Client: The target is eukaryotic translation initiation factor 5 from Adineta steineri, possibly a single domain of it: MPKLLAKVEGTGNGIKTVIVNASAIAKALSRPTTYVTKFFGCELGAQVQMNAKDDRYIVNGSHDCEKLQNLLDAFIKRFVLCPNCDNPETRLVCLVL

The starting antibody Fv, numbered sequentially along each chain, is: VH: QVQLVQSGAEVKKPGSSVKVSCKASGGTFKNSEISWVRQAPGQGLEWMGWIMPFIGMTNYAQKFQGRVIITADESSNTAYMELNSLKSEDTAVYYCAKEKDDDDDDDDDDNNNGLDIWGQGTMVTVSS VL: DIVLTQTPLSLPVSLGDQASISCRSSQSSDDDDGFGAVHWYLQKPGQSPKLLIYKTSNRFSGVPDRFSGSGSGTDFTLKISRVEAEDLGVYFCSQPGAAFRYTFGAGTKLELK

Predicted complex (target, then binder):
Amino acid sequence: MPKLLAKVEGTGNGIKTVIVNASAIAKALSRPTTYVTKFFGCELGAQVQMNAKDDRYIVNGSHDCEKLQNLLDAFIKRFVLCPNCDNPETRLVCLVL
Amino acid sequence: QVQLVQSGAEVKKPGSSVKVSCKASGGTFKNSEISWVRQAPGQGLEWMGWIMPFIGMTNYAQKFQGRVIITADESSNTAYMELNSLKSEDTAVYYCAKEKDDDDDDDDDDNNNGLDIWGQGTMVTVSS
Amino acid sequence: DIVLTQTPLSLPVSLGDQASISCRSSQSSDDDDGFGAVHWYLQKPGQSPKLLIYKTSNRFSGVPDRFSGSGSGTDFTLKISRVEAEDLGVYFCSQPGAAFRYTFGAGTKLELK
């Protein structure tokens, strides 16, 4: 799985963090990029912007790469690897058996 | 076309809990976000939270955090909303609603599409 | 969280009139690139809400072209060019806030004079 790459853009109230390789990460996890990016927004209390056509995935505010990587690890543990997530119908077939 | 069919009306006492079901027919929830929205008599719409049924990720409105539990059973195409510690102020019609699928020709935010399919609503009355 | 202020709260009309409903957001969409979209819903008496306009200006399937939406920044407008009896009811605007916590306006009741 590729390492998360993020770039802070803008100033003032327009500061945002672009997750440069969001689609590559999501592909490695076999999860929609929208789910990964939406998880970041929920955990950070931030709005996100997602545009698959332009391959842009953005979390509002300034967030460092290490913090986003830690959140990604939490997403993986909870929703990719976890057999007992909040939805018991989640299919984690290759990792549970 | 997907339809959302909700469980029937309920009468509850203060301090109890209610669990409302929302079943998809004619299709599946799949990757769709399912929201719960309530409306007290004569009042406006109040968003309570959503679930992404595929992975079970939820988000709740601040007002309902700690009292609401939203779940989904993908095998039965059914979402649930449970509201605990009921008060008379919780008397309302409770709706489930599905997020509209993304438009391929829009270059704005792919995730902000509105709620295109609504259940018929479930009246919950909380009275002594 | 975002507050959506709708005006007017009640809009009495005659059939055939043009109607205009305003929705003002407490949070500017220009600051957040792409969060400035609002959605419009109509709720007729005894019915569930129905989507009319999504992402500010897009008519949902089956919605007549007499309905139009516009706006940017904090100010959004729904217009009905010629009100028909089936258009009566309560109109709500909606917008997502931070962390995808959604907000509805208080509603505008479109009713006969």

Consultant: All the structures and outcomes we discuss are computed, not measured, with each design judged at its predicted interface.

Client: Using H: and L: for the heavy and light chains and no prefix for the target, what does H:T58M do?

Consultant: It ranks about level with the starting design, which remains the baseline. Neither threonine nor methionine at this CDR-H2 position holds a steady contact with the target. The pose shifts and some contacts are exchanged elsewhere, with no net benefit.

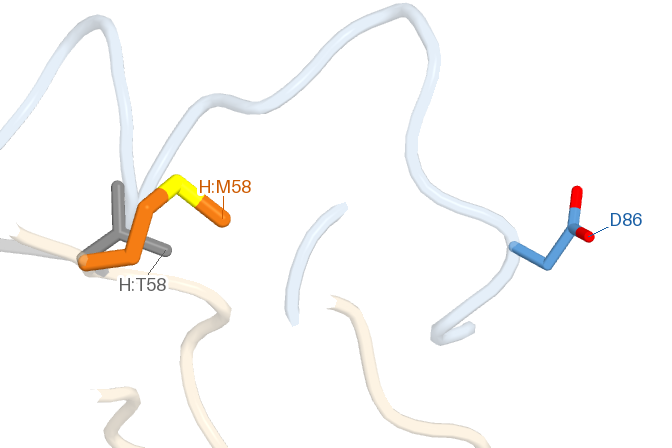
H:T58M is shown with D86, with the old side chain gray, the new one orange and target residues blue, as in all the close-ups. Throughout, dashed lines are the polar contacts of just the one model drawn; some don't hold up in repeat predictions, and the text doesn't count them.

Client: What about H:G56N + H:M57L + L:A99L?

Consultant: This candidate ranks worse. In CDR-H2, H:N56 loses the glycine's faint contacts, and H:L57 keeps F39 but no longer reaches F79. In CDR-L3, L:L99 adds packing against C42 but gives up the backbone hydrogen bond to A46. Either the lost aromatic contact or the lost bond could matter.

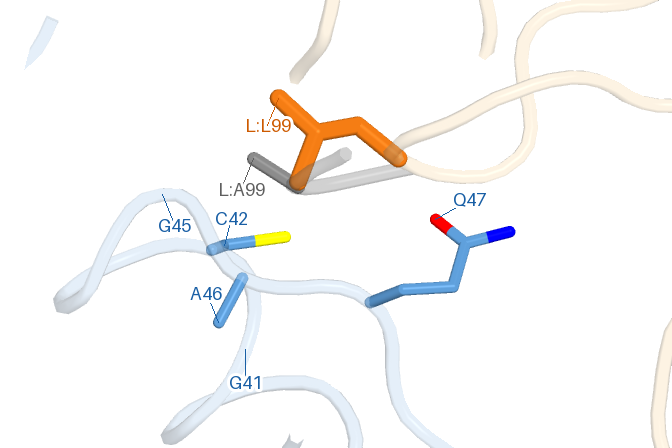
L:A99L is shown with G41, C42, G45, A46 and Q47.

Client: And H:D108T + L:G97S?

Consultant: The pair underperforms in silico. H:D108, in CDR-H3, hydrogen-bonds through its backbone to N51, whereas threonine only grazes M50 and N51. L:S97 loses the glycine's slight touch on Q47. The pose also moves, taking L:F35 off Q49, so the cost is hard to assign.

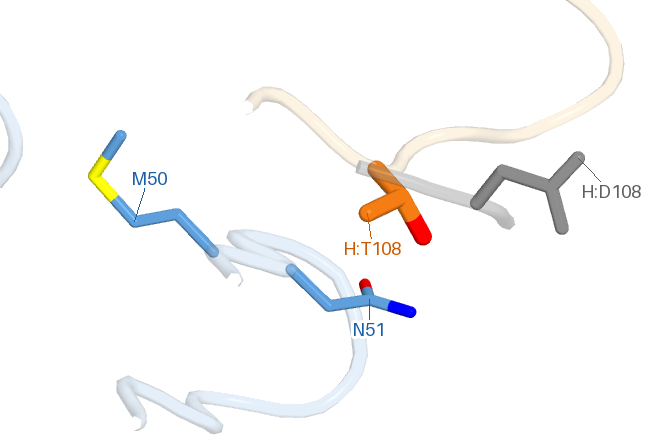
H:D108T is shown with M50 and N51.

Client: How does H:E33Y + L:F100L fare?

Consultant: It is less likely to bind, by the model. H:E33 in CDR-H1 forms a salt bridge with K38, which a neutral tyrosine cannot replace. L:F100 lies against K38, C42 and V48, while leucine in this shifted pose retains only C42. Both mutations thus withdraw contacts from the same helix lysine.

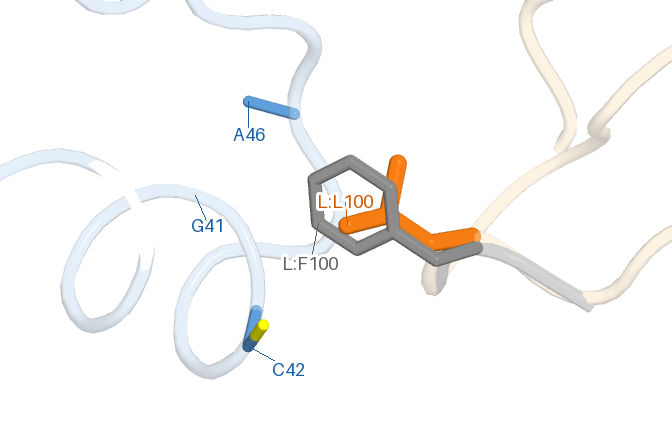
L:F100L is shown with G41, C42 and A46, with the old binder laid onto the new pose.

Client: What happens with H:E33D + L:D32E?

Consultant: The ranking hardly moves, and the baseline stays. Aspartate preserves the salt bridge to K38, suggesting that charge matters more than length at H:33. L:32, in CDR-L1, merely trades a glancing contact with Q49 for one with Q47.

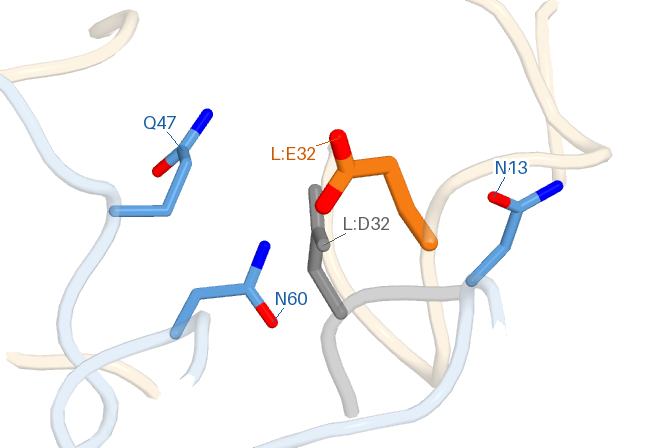
L:D32E is shown with N13, Q47 and N60.

Client: What does H:F54E do?

Consultant: It ranks far better and becomes the baseline. The CDR-H2 phenylalanine simply rests against Y35. Glutamate keeps that packing and adds a hydrogen bond to the tyrosine. A carboxylate is a good acceptor for a phenolic hydroxyl, which probably explains the gain, even though a few contacts disappear elsewhere.

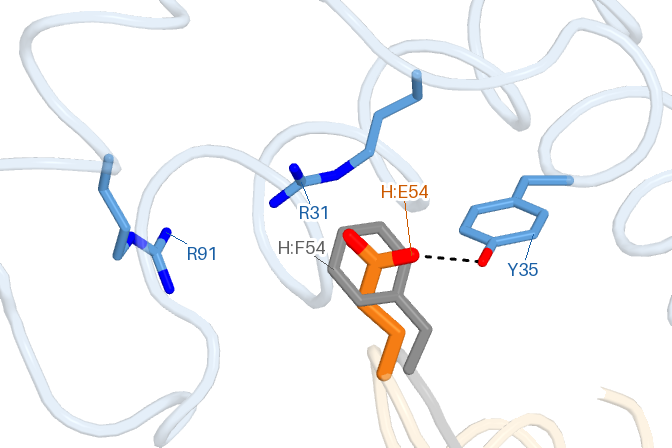
H:F54E is shown with R31, Y35 and R91.

Client: And H:N31E + H:M52L + L:A99G?

Consultant: This outperforms the baseline in silico, so all three carry forward. H:31 exchanges a hydrogen bond to Y35 for packing on P32, and H:L52 sits against Y35 as methionine did. L:G99 stops packing on G45 but preserves the backbone bond to A46. The pose shifts, bringing L:F100 against G41 and C42. No single mutation can take the credit.

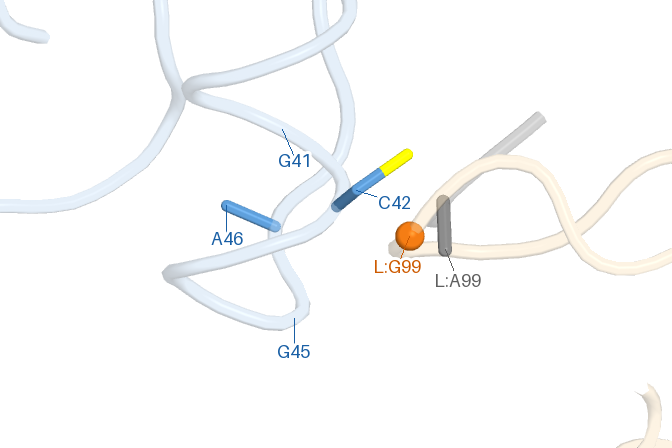
L:A99G is shown with G41, C42, G45 and A46.

Client: What about H:I55L + L:A98L?

Consultant: That combination ranks worse. H:L55 touches the same R31, Y35, F75 and F79 as isoleucine, so its contacts reveal no defect. L:98 moves from A46 to Q47 as it grows, while H:E31 leaves P32 and L:F100 leaves M50. The larger CDR-L3 side chain may fit the target loop poorly.

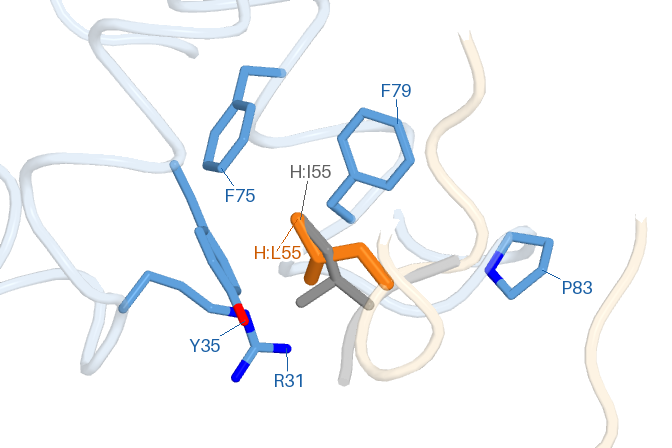
H:I55L is shown with R31, Y35, F75, F79 and P83.

Client: How about H:D109N + L:F100L?

Consultant: By the model, this one is more likely to bind, and it becomes the baseline. H:109 loses a negative charge and still only skims the target's strand. L:L100 gives up G41 and M50 but holds K38, C42 and V48. Elsewhere, H:N111 gains a hydrogen bond to the V48 backbone, and H:E31 reaches Y35. The same leucine appeared in a worse candidate alongside H:E33Y, so its effect may depend on context, or the tyrosine may have caused that loss.

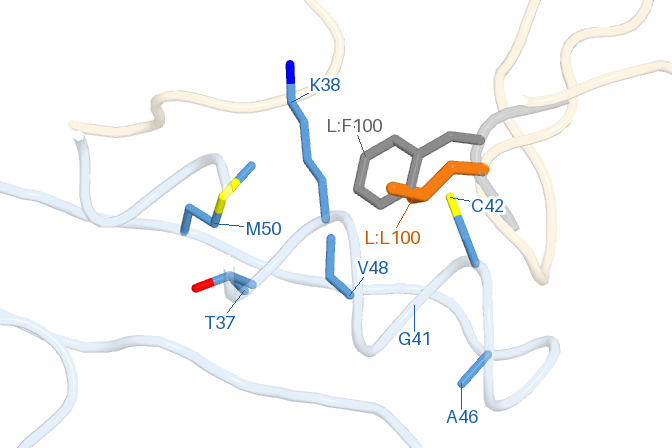
L:F100L is shown with T37, K38, G41, C42, A46, V48 and M50.

Client: What comes of H:E54D + L:G97K?

Consultant: It performs much like the baseline and is not kept. H:D54 both packs on Y35 and hydrogen-bonds to it, so either acid seems able to fill this role. L:K97, like glycine, only brushes Q47.

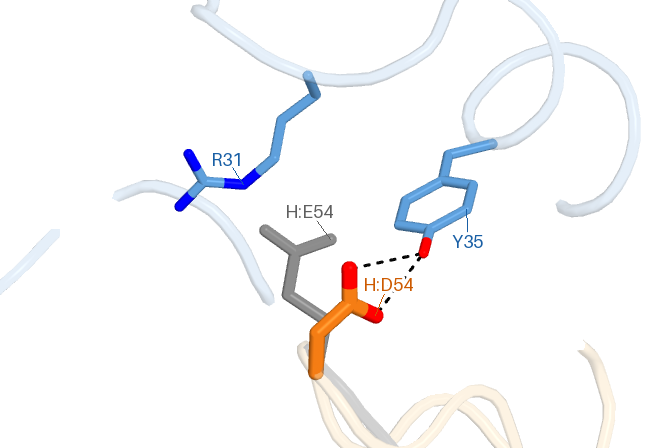
H:E54D is shown with R31 and Y35.

Client: And H:D108E alone?

Consultant: There is no real change in rank, so aspartate stays. H:D108 has its backbone bond to N51 but sits near the like charge of the target's D54. Glutamate loses both the bond and that close approach. The effects may cancel, or both may be minor.

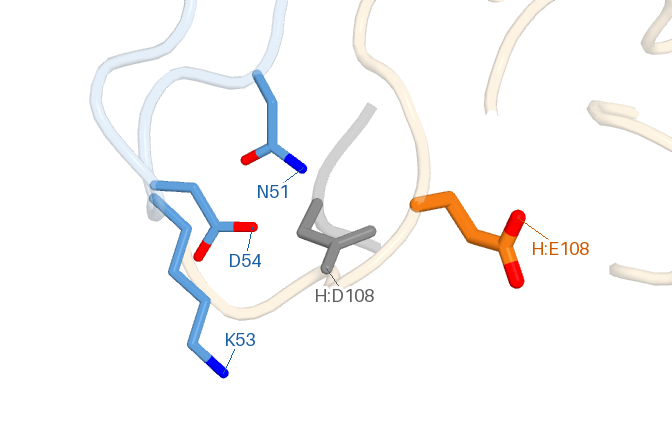
H:D108E is shown with N51, K53 and D54.

Client: What about H:E99G + L:G97L + L:G99V?

Consultant: The model makes this less likely to bind. H:E99 in CDR-H3 provides another salt bridge to K38, and glycine removes it. L:V99 rests on G45 but loses the backbone bond to A46, as leucine did earlier. L:L97 gains a backbone hydrogen bond to Q47, apparently too little to compensate.

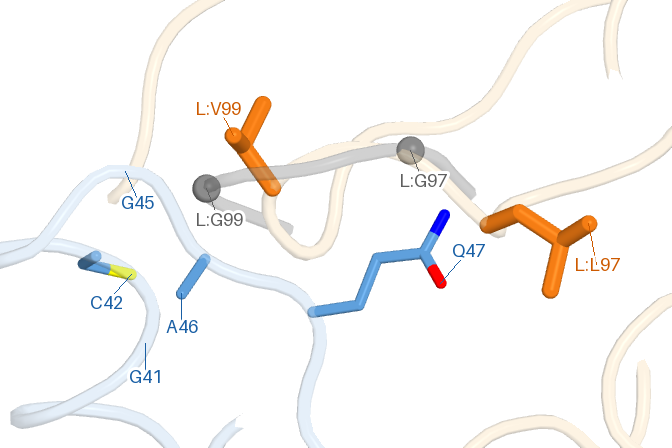
L:G99V and L:G97L are shown with G41, C42, G45, A46 and Q47.

Client: How does H:K30L + H:I55P + L:D30N do?

Consultant: It underperforms in silico. H:I55 packs against R31, Y35, F75 and F79 and makes a backbone hydrogen bond with N84. Proline, which has no amide hydrogen to donate, keeps only the packing on Y35 and F79, and neighboring H:E54 loses its bond to Y35. That disruption is a plausible cause, though H:L30 also drops a faint Y35 contact and L:N30 loosens from N13.

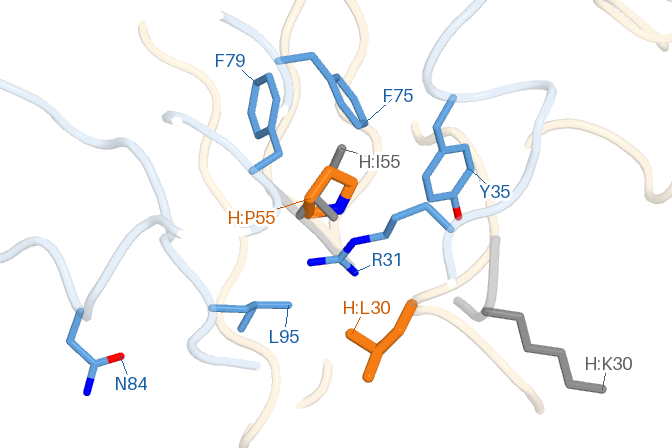
H:I55P and H:K30L are shown with R31, Y35, F75, F79, N84 and L95.

Client: And H:W50N + H:D110I + L:A98F?

Consultant: These rank worse together. Replacing the large CDR-H2 tryptophan with asparagine removes its contact with C42. H:I110 keeps the packing and backbone pairing with M50 and adds T34, but its nonpolar side chain cannot reproduce aspartate's hydrogen bond to the A52 backbone. L:F98 only grazes the loop where alanine sat against A46. Each mutation gives something up.

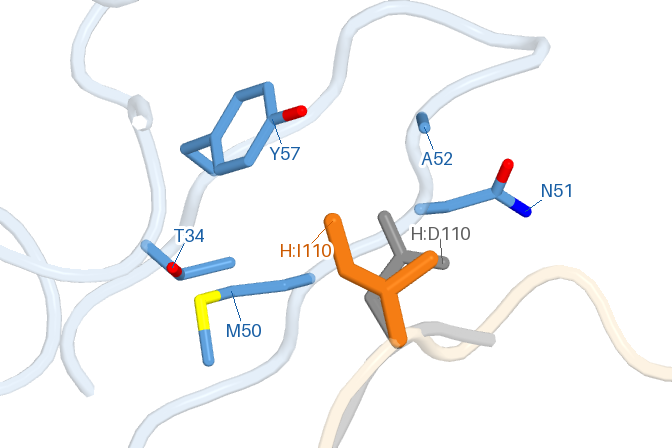
H:D110I is shown with T34, M50, N51, A52 and Y57.

Client: What if L:G99A restores the original alanine?

Consultant: The candidate ranks about the same, and glycine stays. Alanine packs on G45 while keeping the backbone bond to A46, so a methyl group evidently fits. This also suggests that glycine was not the main source of the earlier three-mutation gain.

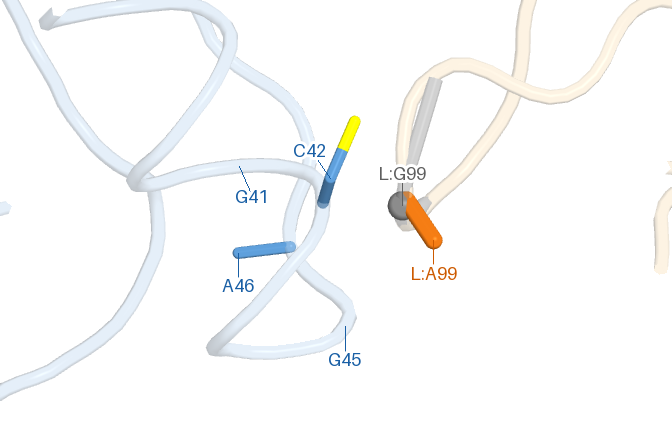
L:G99A is shown with G41, C42, G45 and A46.

Client: What about H:E31D + L:Q27E + L:D30S?

Consultant: In silico it is on a par with the baseline, which stands. H:D31 lies against P32 and Y35 as glutamate does. In CDR-L1, L:E27 loses the glutamine's hydrogen bond and packing with Q47, and L:S30 only skims the N13 region. Those light-chain contacts therefore look dispensable.

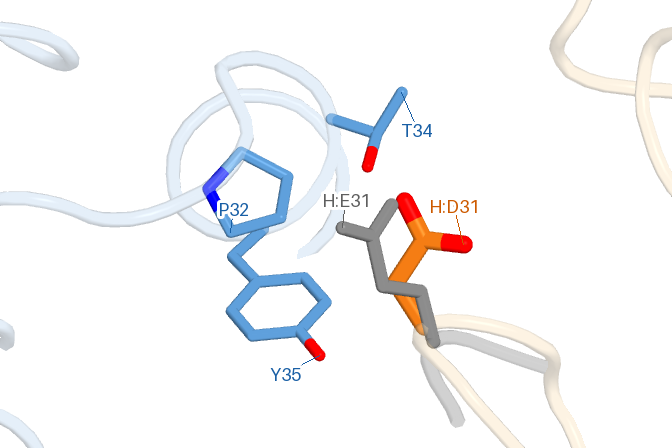
H:E31D is shown with P32, T34 and Y35.

Client: How does L:A98Y + L:G99M turn out?

Consultant: It ranks worse. L:Y98 loses the packing on A46, and L:M99 touches G45 but forfeits the backbone bond to A46. As with the other bulky replacements here, the likely problem is that larger side chains keep CDR-L3 from lying close against the target loop.

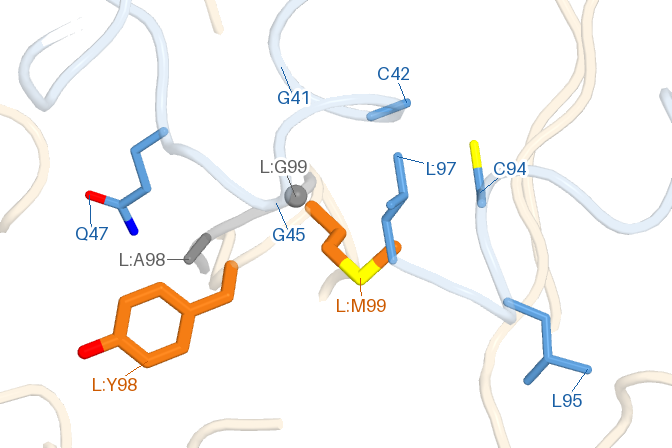
L:G99M and L:A98Y are shown with G41, C42, G45, Q47, C94, L95 and L97.

Client: And H:L52Y + H:D108S?

Consultant: The ranking is essentially unchanged, so neither is kept. H:Y52 stays against Y35 and adds packing and a hydrogen bond with K38. H:S108 loses the bond to N51, along with the close approach to the target's D54. The added contacts bring no net advantage, and the contacts alone do not settle why.

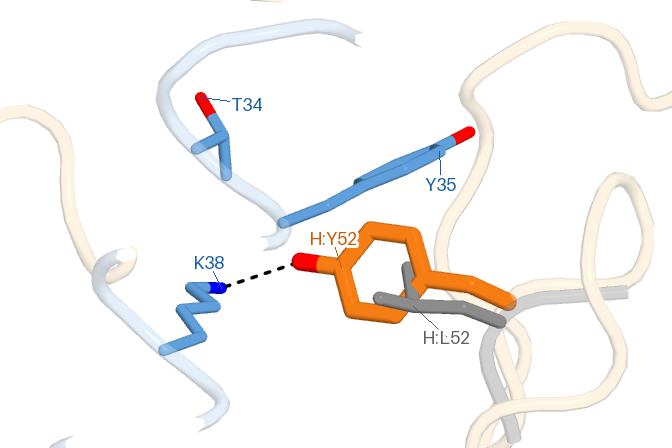
H:L52Y is shown with T34, Y35 and K38.

Client: Which design comes out best overall?

Consultant: The one carrying H:N31E + H:M52L + H:F54E + H:D109N + L:A99G + L:F100L. It ranks far better than the start, and its predicted interface is confident. Its sequence is: VH: QVQLVQSGAEVKKPGSSVKVSCKASGGTFKESEISWVRQAPGQGLEWMGWILPEIGMTNYAQKFQGRVIITADESSNTAYMELNSLKSEDTAVYYCAKEKDDDDDDDDNDNNNGLDIWGQGTMVTVSS VL: DIVLTQTPLSLPVSLGDQASISCRSSQSSDDDDGFGAVHWYLQKPGQSPKLLIYKTSNRFSGVPDRFSGSGSGTDFTLKISRVEAEDLGVYFCSQPGAGLRYTFGAGTKLELK

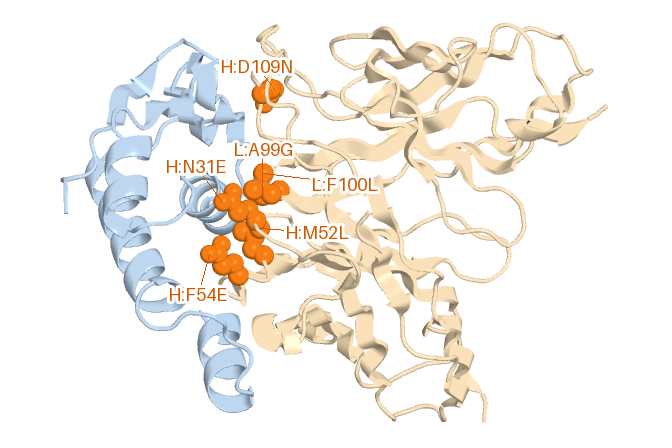
The whole final complex is shown, with the target pale blue, the binder pale orange and side chains that differ from the start as orange spheres.

Client: So what does this target want from a binder?

Consultant: The predictions favor a mix of acidic and nonpolar side chains along the helix bearing Y35, K38, F39 and C42. The clearest lesson is an acid at H:54 that both packs against Y35 and hydrogen-bonds to it. K38 pairs with acids at H:33 and H:99. Around them, H:I55 and H:M57 cover the aromatic patch of Y35, F39, F75 and F79, H:W50 covers C42, and a hydrophobic residue at L:100 spans K38, C42 and V48.

Along the neighboring loop and strand, the predictions favor close contact with the backbone. That means alanine at L:98, glycine or alanine at L:99 to preserve the bond to A46, and H:D110 and H:N111 bonding to the main chain of V48, M50 and A52. There appears to be more freedom at H:52, H:58 and the CDR-L1 positions tried.

They argue against bulk at L:98 or L:99, proline at H:55, removing the acids that face K38, and giving up the packing of H:W50 or H:M57. Those warnings come from combined mutations, so they are less certain than the predicted benefit of H:F54E.